Biochemist: The site on this Chondromyces lipoprotein mixes exposed nonpolar side chains with charges of both signs. How does a binder cover the first while accommodating the second?

The target: MSKTSMKRCGTLMSFAFAACSALIGCGGTLHYDVQGSGQATGADVKMSADVSEETSMTRINIKAAHLPPPERLEQSGTAFVVWTRPSDGPWQRVGALNYDKDERSGELLAASVPLVAFELMVTAEKAAAPMVPSTAIVASQHVAP

The starting 90-residue minibinder: MSEDERYEELEARLARMMEKDPQELSEAEVEKFLEILRELVEFPRFIEDFREFLKENYGVDGDPDKLRKILLKDGMYLLDQFFDWAERRR

This is the structural model for those sequences.
Amino acid sequence: MSKTSMKRCGTLMSFAFAACSALIGCGGTLHYDVQGSGQATGADVKMSADVSEETSMTRINIKAAHLPPPERLEQSGTAFVVWTRPSDGPWQRVGALNYDKDERSGELLAASVPLVAFELMVTAEKAAAPMVPSTAIVASQHVAP
Amino acid sequence: MSEDERYEELEARLARMMEKDPQELSEAEVEKFLEILRELVEFPRFIEDFREFLKENYGVDGDPDKLRKILLKDGMYLLDQFFDWAERRR
């Protein structure tokens, strides 16, 4: 059976990349392109999320560009921290971005969470391992297949 | 040597490695991390504590074989959270 299609929920992008196959359901990596918020409105935050069917885990990659240093967004800020939560749960700290102040870029690569649908948030923080997120939100995104 | 002493040695070594940001670990350090973790996941006590961490913080559960698989395949960031959580409970 040929899986020519398509096009419907996926996108012409997946056709252009694959060159070989498509299925009725659109599987694959979720991509989000989020503009920064608050004092980080110039930032570009790209996120990807891949669900592992074997473990019911979602692997997250985040790359941010044009990200001002954390002390500009949070008084005495030292880090950007990524948080996730299920829709009705508390925020859980995933990890800090590896921030390069010369390039004003940050990344968190291959971080997995045991959720398939969740809220994601990046905040500026006074410490790299805070217990609760600050109010200095850089970006937020609802992640769901 | 007692299993308790071996368990505590392995747990302490892994927790010390996790004081670094996971992204700062070298490839050699990641290999050593996995070597220690392979032994640690065979302790029922470790798996039971990790299961409790997942239930309490994420509302998810799993049997021991699934939890070992999660830890060995993609567990580094979860273990960072787990050790923080475990430390707060002591």

Structural biologist: Every structure and binding effect here is computed, not measured. Each candidate is built on and compared with the template, the best design so far, and only improvements carry forward. Edited residues are the binder's; the partners they touch are the target's.

Biochemist: Take D to Y at position 21 and D to E at position 80. Loop residue D21 grazes A96, and D80 in helix 5 grazes R93.

Structural biologist: That is expected to hurt badly. No reliable binding arrangement emerges, which such faint original contacts don't explain.

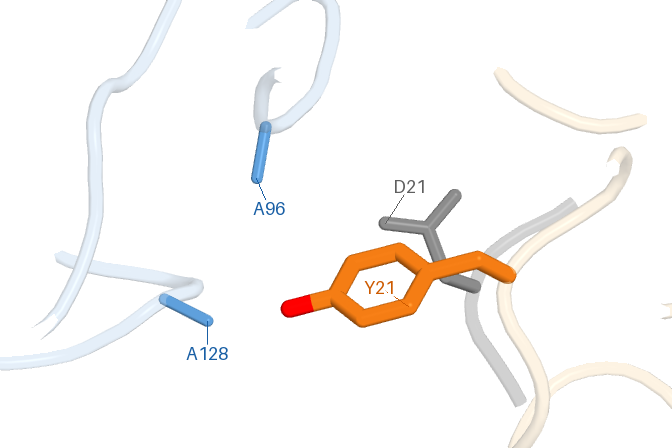
D to Y at position 21, overlaid on the template's pose, with the old side chain gray, the new orange, and target A96 and A128 blue. Dashes in these pictures mark polar contacts in a single prediction; some don't hold up in repeat predictions, and the text doesn't count them.

Biochemist: What about Q to L at position 23, L to F at position 54 and K to R at position 69? Q23 touches L108, L54 meets P114, and K69 salt-bridges E54.

Structural biologist: Together they are expected to hurt greatly. The binder's placement becomes uncertain, with no single edit identifiable as the cause.

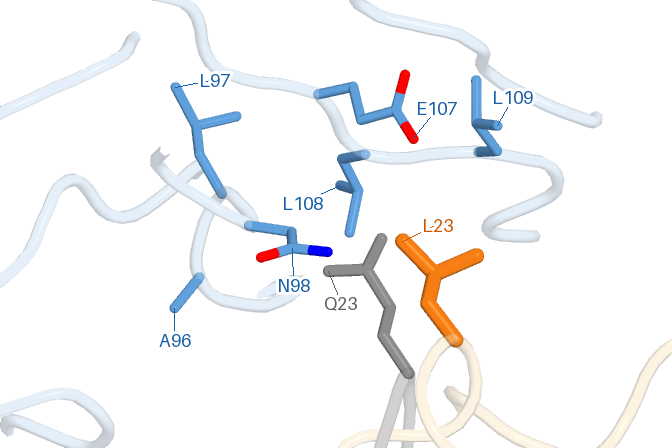
Q to L at position 23, with target A96, L108 and L109.

Biochemist: And M to I at position 17 with D to K at position 80? M17 in helix 1 has no lasting partner; D80 grazes R93.

Structural biologist: This pair is expected to help, and becomes the template. Neither new residue steadily touches the target, so the contacts leave the gain unexplained.

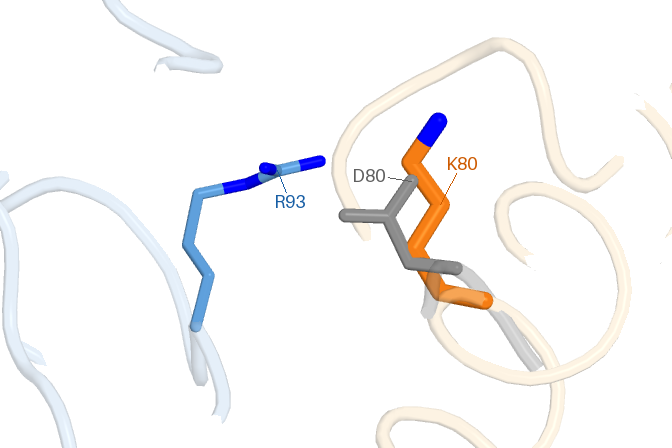
D to K at position 80, with target R93.

Biochemist: Consider D to S at position 74 and Y to I at position 77. D74 salt-bridges R59 and hydrogen-bonds S112; Y77 in helix 5 covers V94, L108, A110 and A111.

Structural biologist: They are expected to hurt severely, leaving no dependable complex. Serine lacks the charge for R59, and isoleucine may cover that nonpolar patch less fully than a ring.

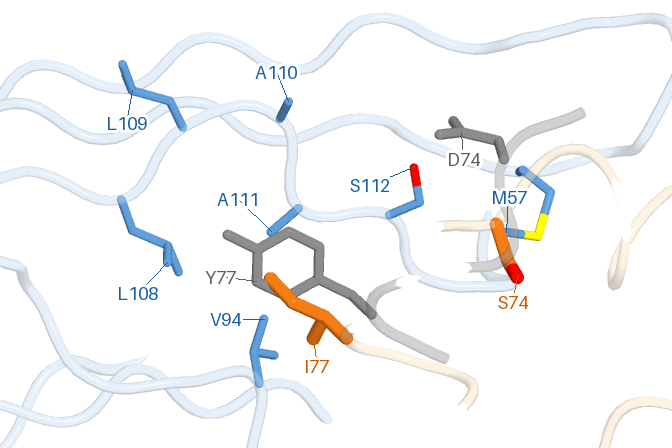
Y to I at position 77 and D to S at position 74, with target V94, L108 and S112.

Biochemist: Next, Q to Y at position 23, Y to L at position 58 and D to K at position 84? Q23 hydrogen-bonds the L109 backbone, Y58 lies against Q92, P114 and L115, and D84 salt-bridges R93.

Structural biologist: This candidate is expected to hurt sharply. Its placement is unresolved, though lysine plausibly repels target R93.

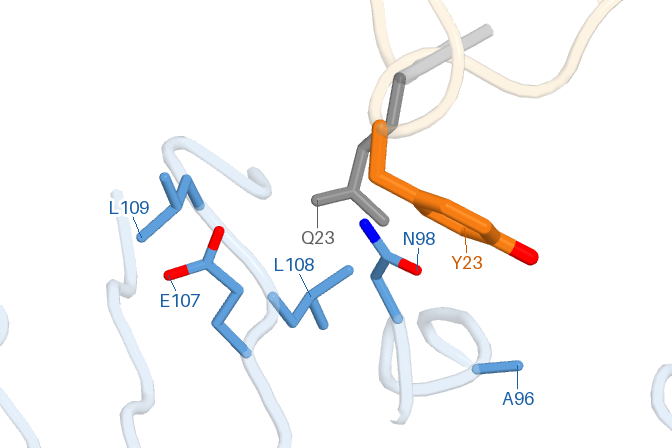
Q to Y at position 23, with target L108 and L109.

Biochemist: Try L to T at position 54, Q to F at position 81 and D to W at position 84. L54 touches P114, Q81 skims Q92 through V94, and D84 pairs with R93.

Structural biologist: These are expected to hurt greatly. No convincing fit appears, perhaps partly because tryptophan cannot replace the salt bridge.

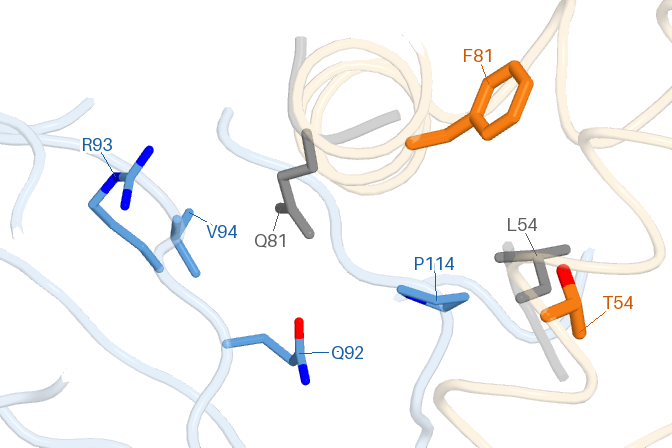
L to T at position 54 and Q to F at position 81, overlaid on the template's pose, with target R93 and P114.

Biochemist: How about K to R at position 55, K to L at position 66 and I to V at position 70? K55 lacks a steady partner; in helix 4, K66 brushes T55 and S56, and I70 touches T55 and M57.

Structural biologist: Little change is expected, so the template stays. The smaller valine keeps both partners and apparently suffices, although binder Q23 loses its contacts.

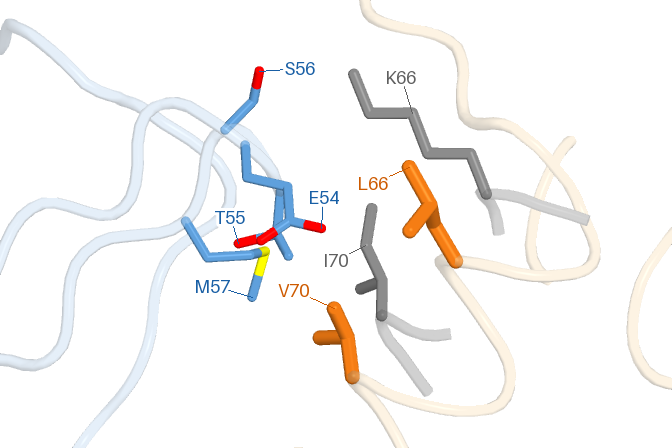
I to V at position 70 and K to L at position 66, with target E54, T55 and M57.

Biochemist: Then K to H at position 66, L to F at position 78 and R to Y at position 88? K66 brushes T55, L78 touches M57 and P114, and R88 meets M131 near the like-charged R93.

Structural biologist: The combination is expected to hurt badly. F78 trades target P114 for S112, while binder D74 loses its S112 hydrogen bond and binder Q23 disengages. The bulkier ring may shift the interface.

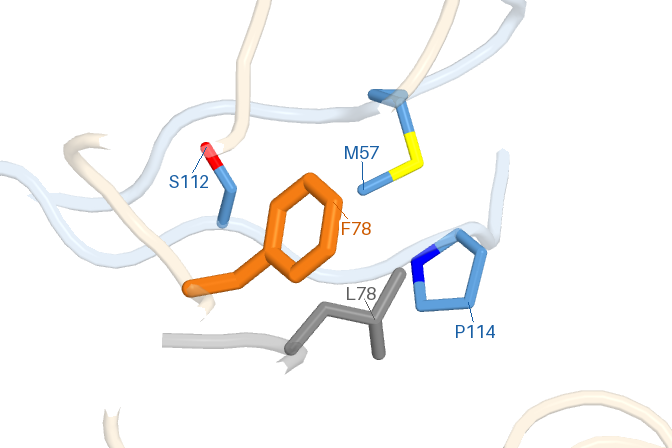
L to F at position 78, with target M57, S112 and P114.

Biochemist: Take K to H at position 69, K to Y at position 73 and Y to M at position 77. Both lysines salt-bridge E54; Y77 covers the nonpolar patch.

Structural biologist: That is expected to hurt heavily, with no trustworthy arrangement. Removing the ring and both partners of target E54 may be responsible.

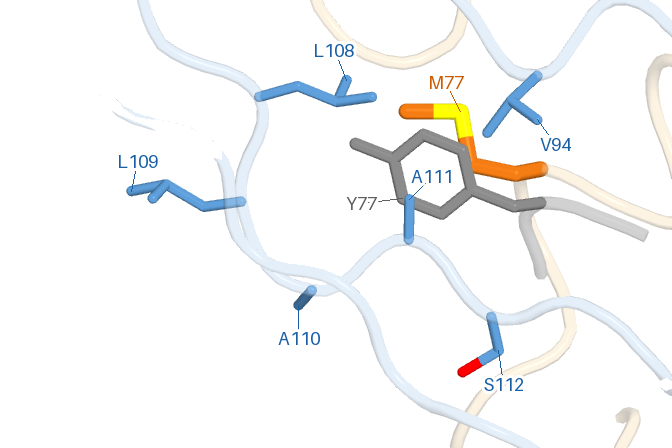
Y to M at position 77, with target V94, L108 and A110.

Biochemist: Suppose Y to M at position 77 accompanies Q to L at position 23 and Q to E at position 81. Y77 and Q23 share L108, and Q81 skims R93.

Structural biologist: Those are expected to hurt severely too. The complex is poorly defined; losing the ring and Q23's hydrogen-bonding amide could both matter.

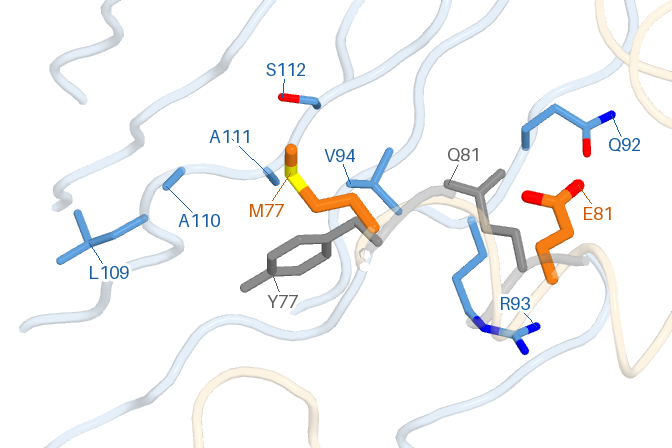
Y to M at position 77 and Q to E at position 81, overlaid on the template's pose, with target R93, V94 and A110.

Biochemist: What of K to E at position 73, Y to F at position 77 and D to E at position 84? The old residues engage E54, the nonpolar patch and R93, respectively.

Structural biologist: Together they are expected to help, and all three enter the template. F77 keeps the patch, E84 keeps the salt bridge, and E73 grazes target R59. Preserving both ring and acid probably suits this surface, but no edit earns separate credit.

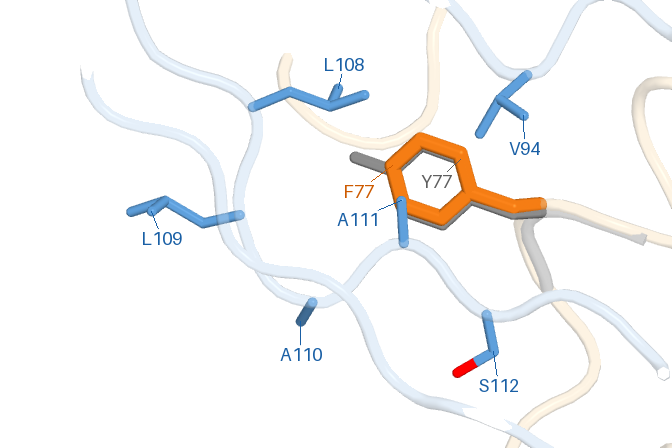
Y to F at position 77, with target V94, L108, A110 and A111.

Biochemist: Now D to E at position 21 and R to E at position 38, in helix 2? Neither currently has a steady partner.

Structural biologist: The expected effect is neutral, and the template stands. E21 gains a salt bridge to target R93, presumably through its longer reach, without evident benefit.

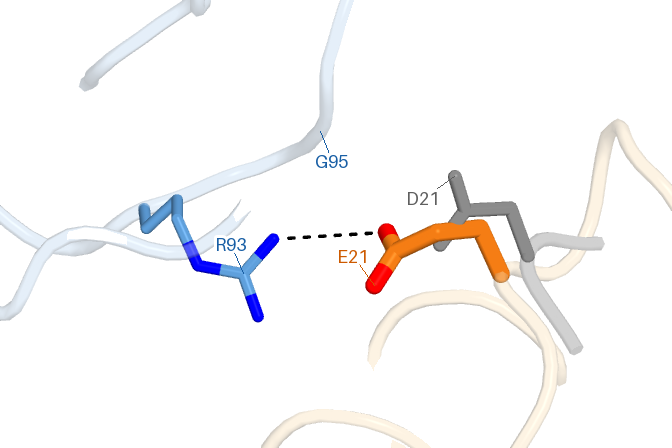
D to E at position 21, with target R93 and G95.

Biochemist: And D to E at position 74 with E to F at position 84? D74 engages R59 and S112 from a loop; E84 pairs with R93.

Structural biologist: This pair is expected to hurt greatly. E74 hydrogen-bonds target T55 and S112, and F84 rests against target M131. Both arginine salt bridges disappear, the likely cost.

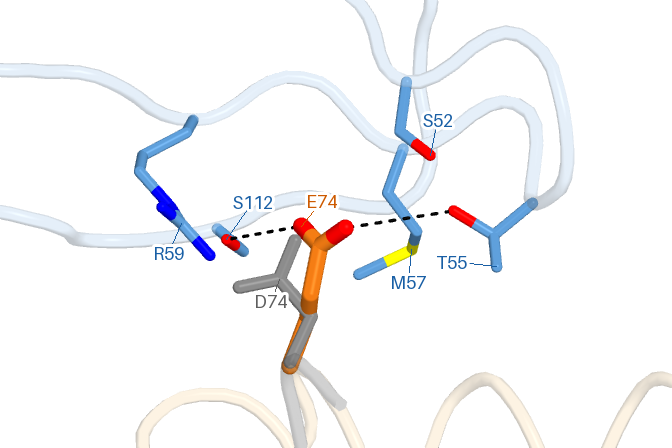
D to E at position 74, with target T55, R59 and S112.

Biochemist: Consider Q to D at position 23, I to E at position 36 and F to Y at position 77. Q23 hydrogen-bonds the A96 and L109 backbones, I36 has no steady partner, and F77 covers the patch.

Structural biologist: They are expected to hurt badly. Y77 retains the patch, but D23 only brushes target N98 and E107, and binder K69 loses E54. Lost backbone bonds may contribute, as might a charge unsettling helix 2.

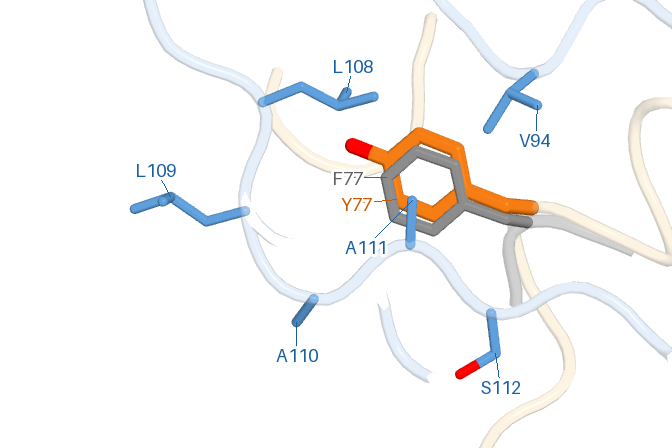
F to Y at position 77, with target V94, L108 and A110.

Biochemist: What if F to Y at position 77, on that patch, comes with A to L at position 86, which lacks a steady partner?

Structural biologist: Essentially no change is expected, leaving the template in place. Y77 keeps every partner except A110. Either ring seems acceptable, which suggests the previous candidate suffers from its other edits.

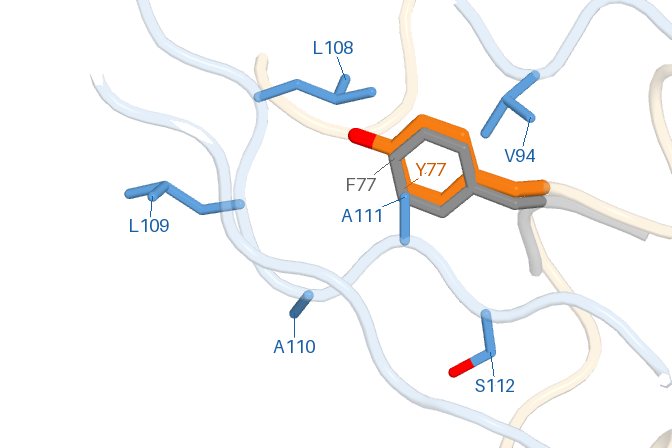
F to Y at position 77, with target V94, L108 and A111.

Biochemist: How about L to F at position 54 and Q to N at position 81? L54 in helix 3 touches P114; Q81 hydrogen-bonds the R93 backbone.

Structural biologist: They are expected to make little difference, so neither is kept. F54 adds target M57 and N81 bonds to target R93 and V94, but binder L78 loses M57 and P114. Gains and losses may cancel.

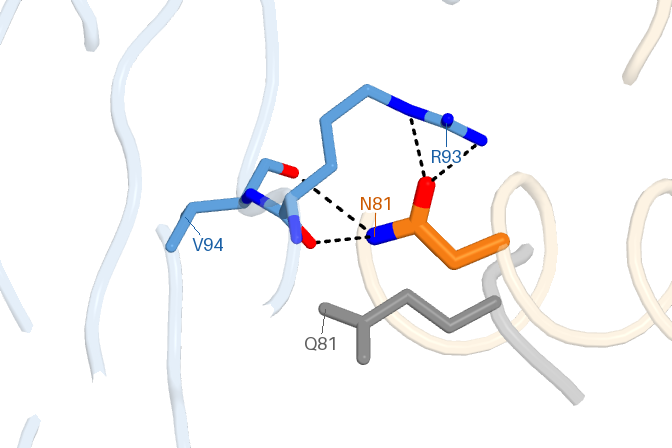
Q to N at position 81, with target R93 and V94.

Biochemist: Take F to M at position 77 and E to P at position 84, whose partners are the patch and R93.

Structural biologist: These are expected to hurt severely, and no clear placement emerges. Ring and acid are both gone, and proline may distort helix 5.

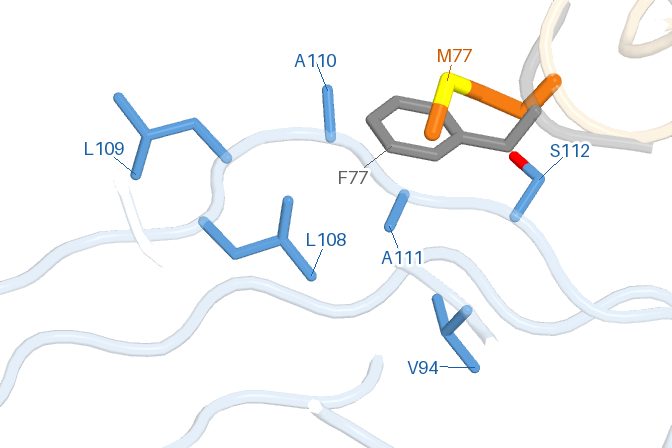
F to M at position 77, with target V94, L108 and A111.

Biochemist: And N to Y at position 57 with F to T at position 77? N57's backbone hydrogen-bonds Q92; F77 covers the patch.

Structural biologist: This candidate is expected to hurt greatly. Y57 keeps that bond and adds one to the backbone of target R93, but T77 merely skims the patch, probably being too small to cover it.

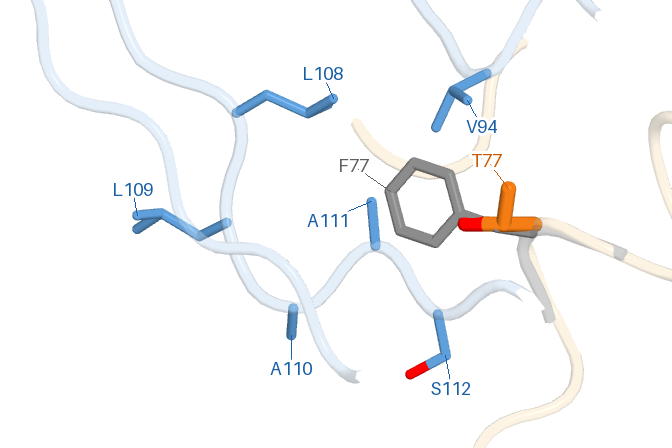
F to T at position 77, with target V94, A110, A111 and S112.

Biochemist: Which design comes out best?

Structural biologist: The template carrying I17, E73, F77, K80 and E84. Together these edits are expected to help greatly relative to the start.

Its sequence: MSEDERYEELEARLARIMEKDPQELSEAEVEKFLEILRELVEFPRFIEDFREFLKENYGVDGDPDKLRKILLEDGMFLLKQFFEWAERRR

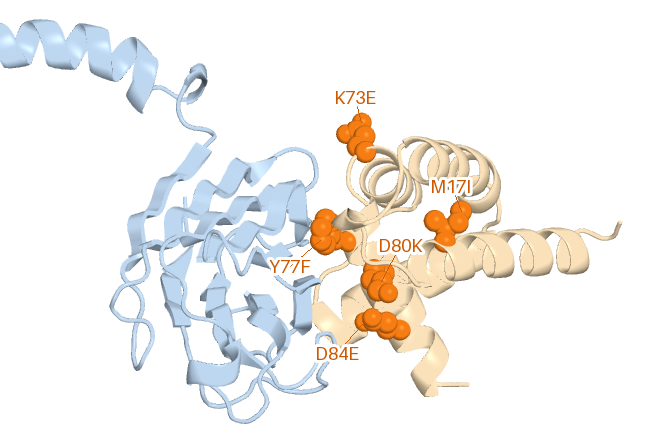
The final complex, with the target pale blue, the binder pale orange and side chains differing from the start as orange spheres.

Biochemist: So what does this target want?

Structural biologist: The predictions favor an aromatic ring, F or Y, at binder position 77 over target V94, L108, A110 and A111, flanked by aspartate at 74 for target R59 and an acid at 84 for target R93. Binder Q23 supplies hydrogen bonds to the target backbone, and binder K69 pairs with E54. Binder L54, Y58, I70 and L78 provide nonpolar cover around target M57 and P114, with some apparent latitude at 54 and 70.

The predictions disfavor nonaromatic residues at 77, losing either arginine salt bridge, replacing Q23, and possibly extra bulk at 78. Because the edits come in groups, each of these preferences remains an inference.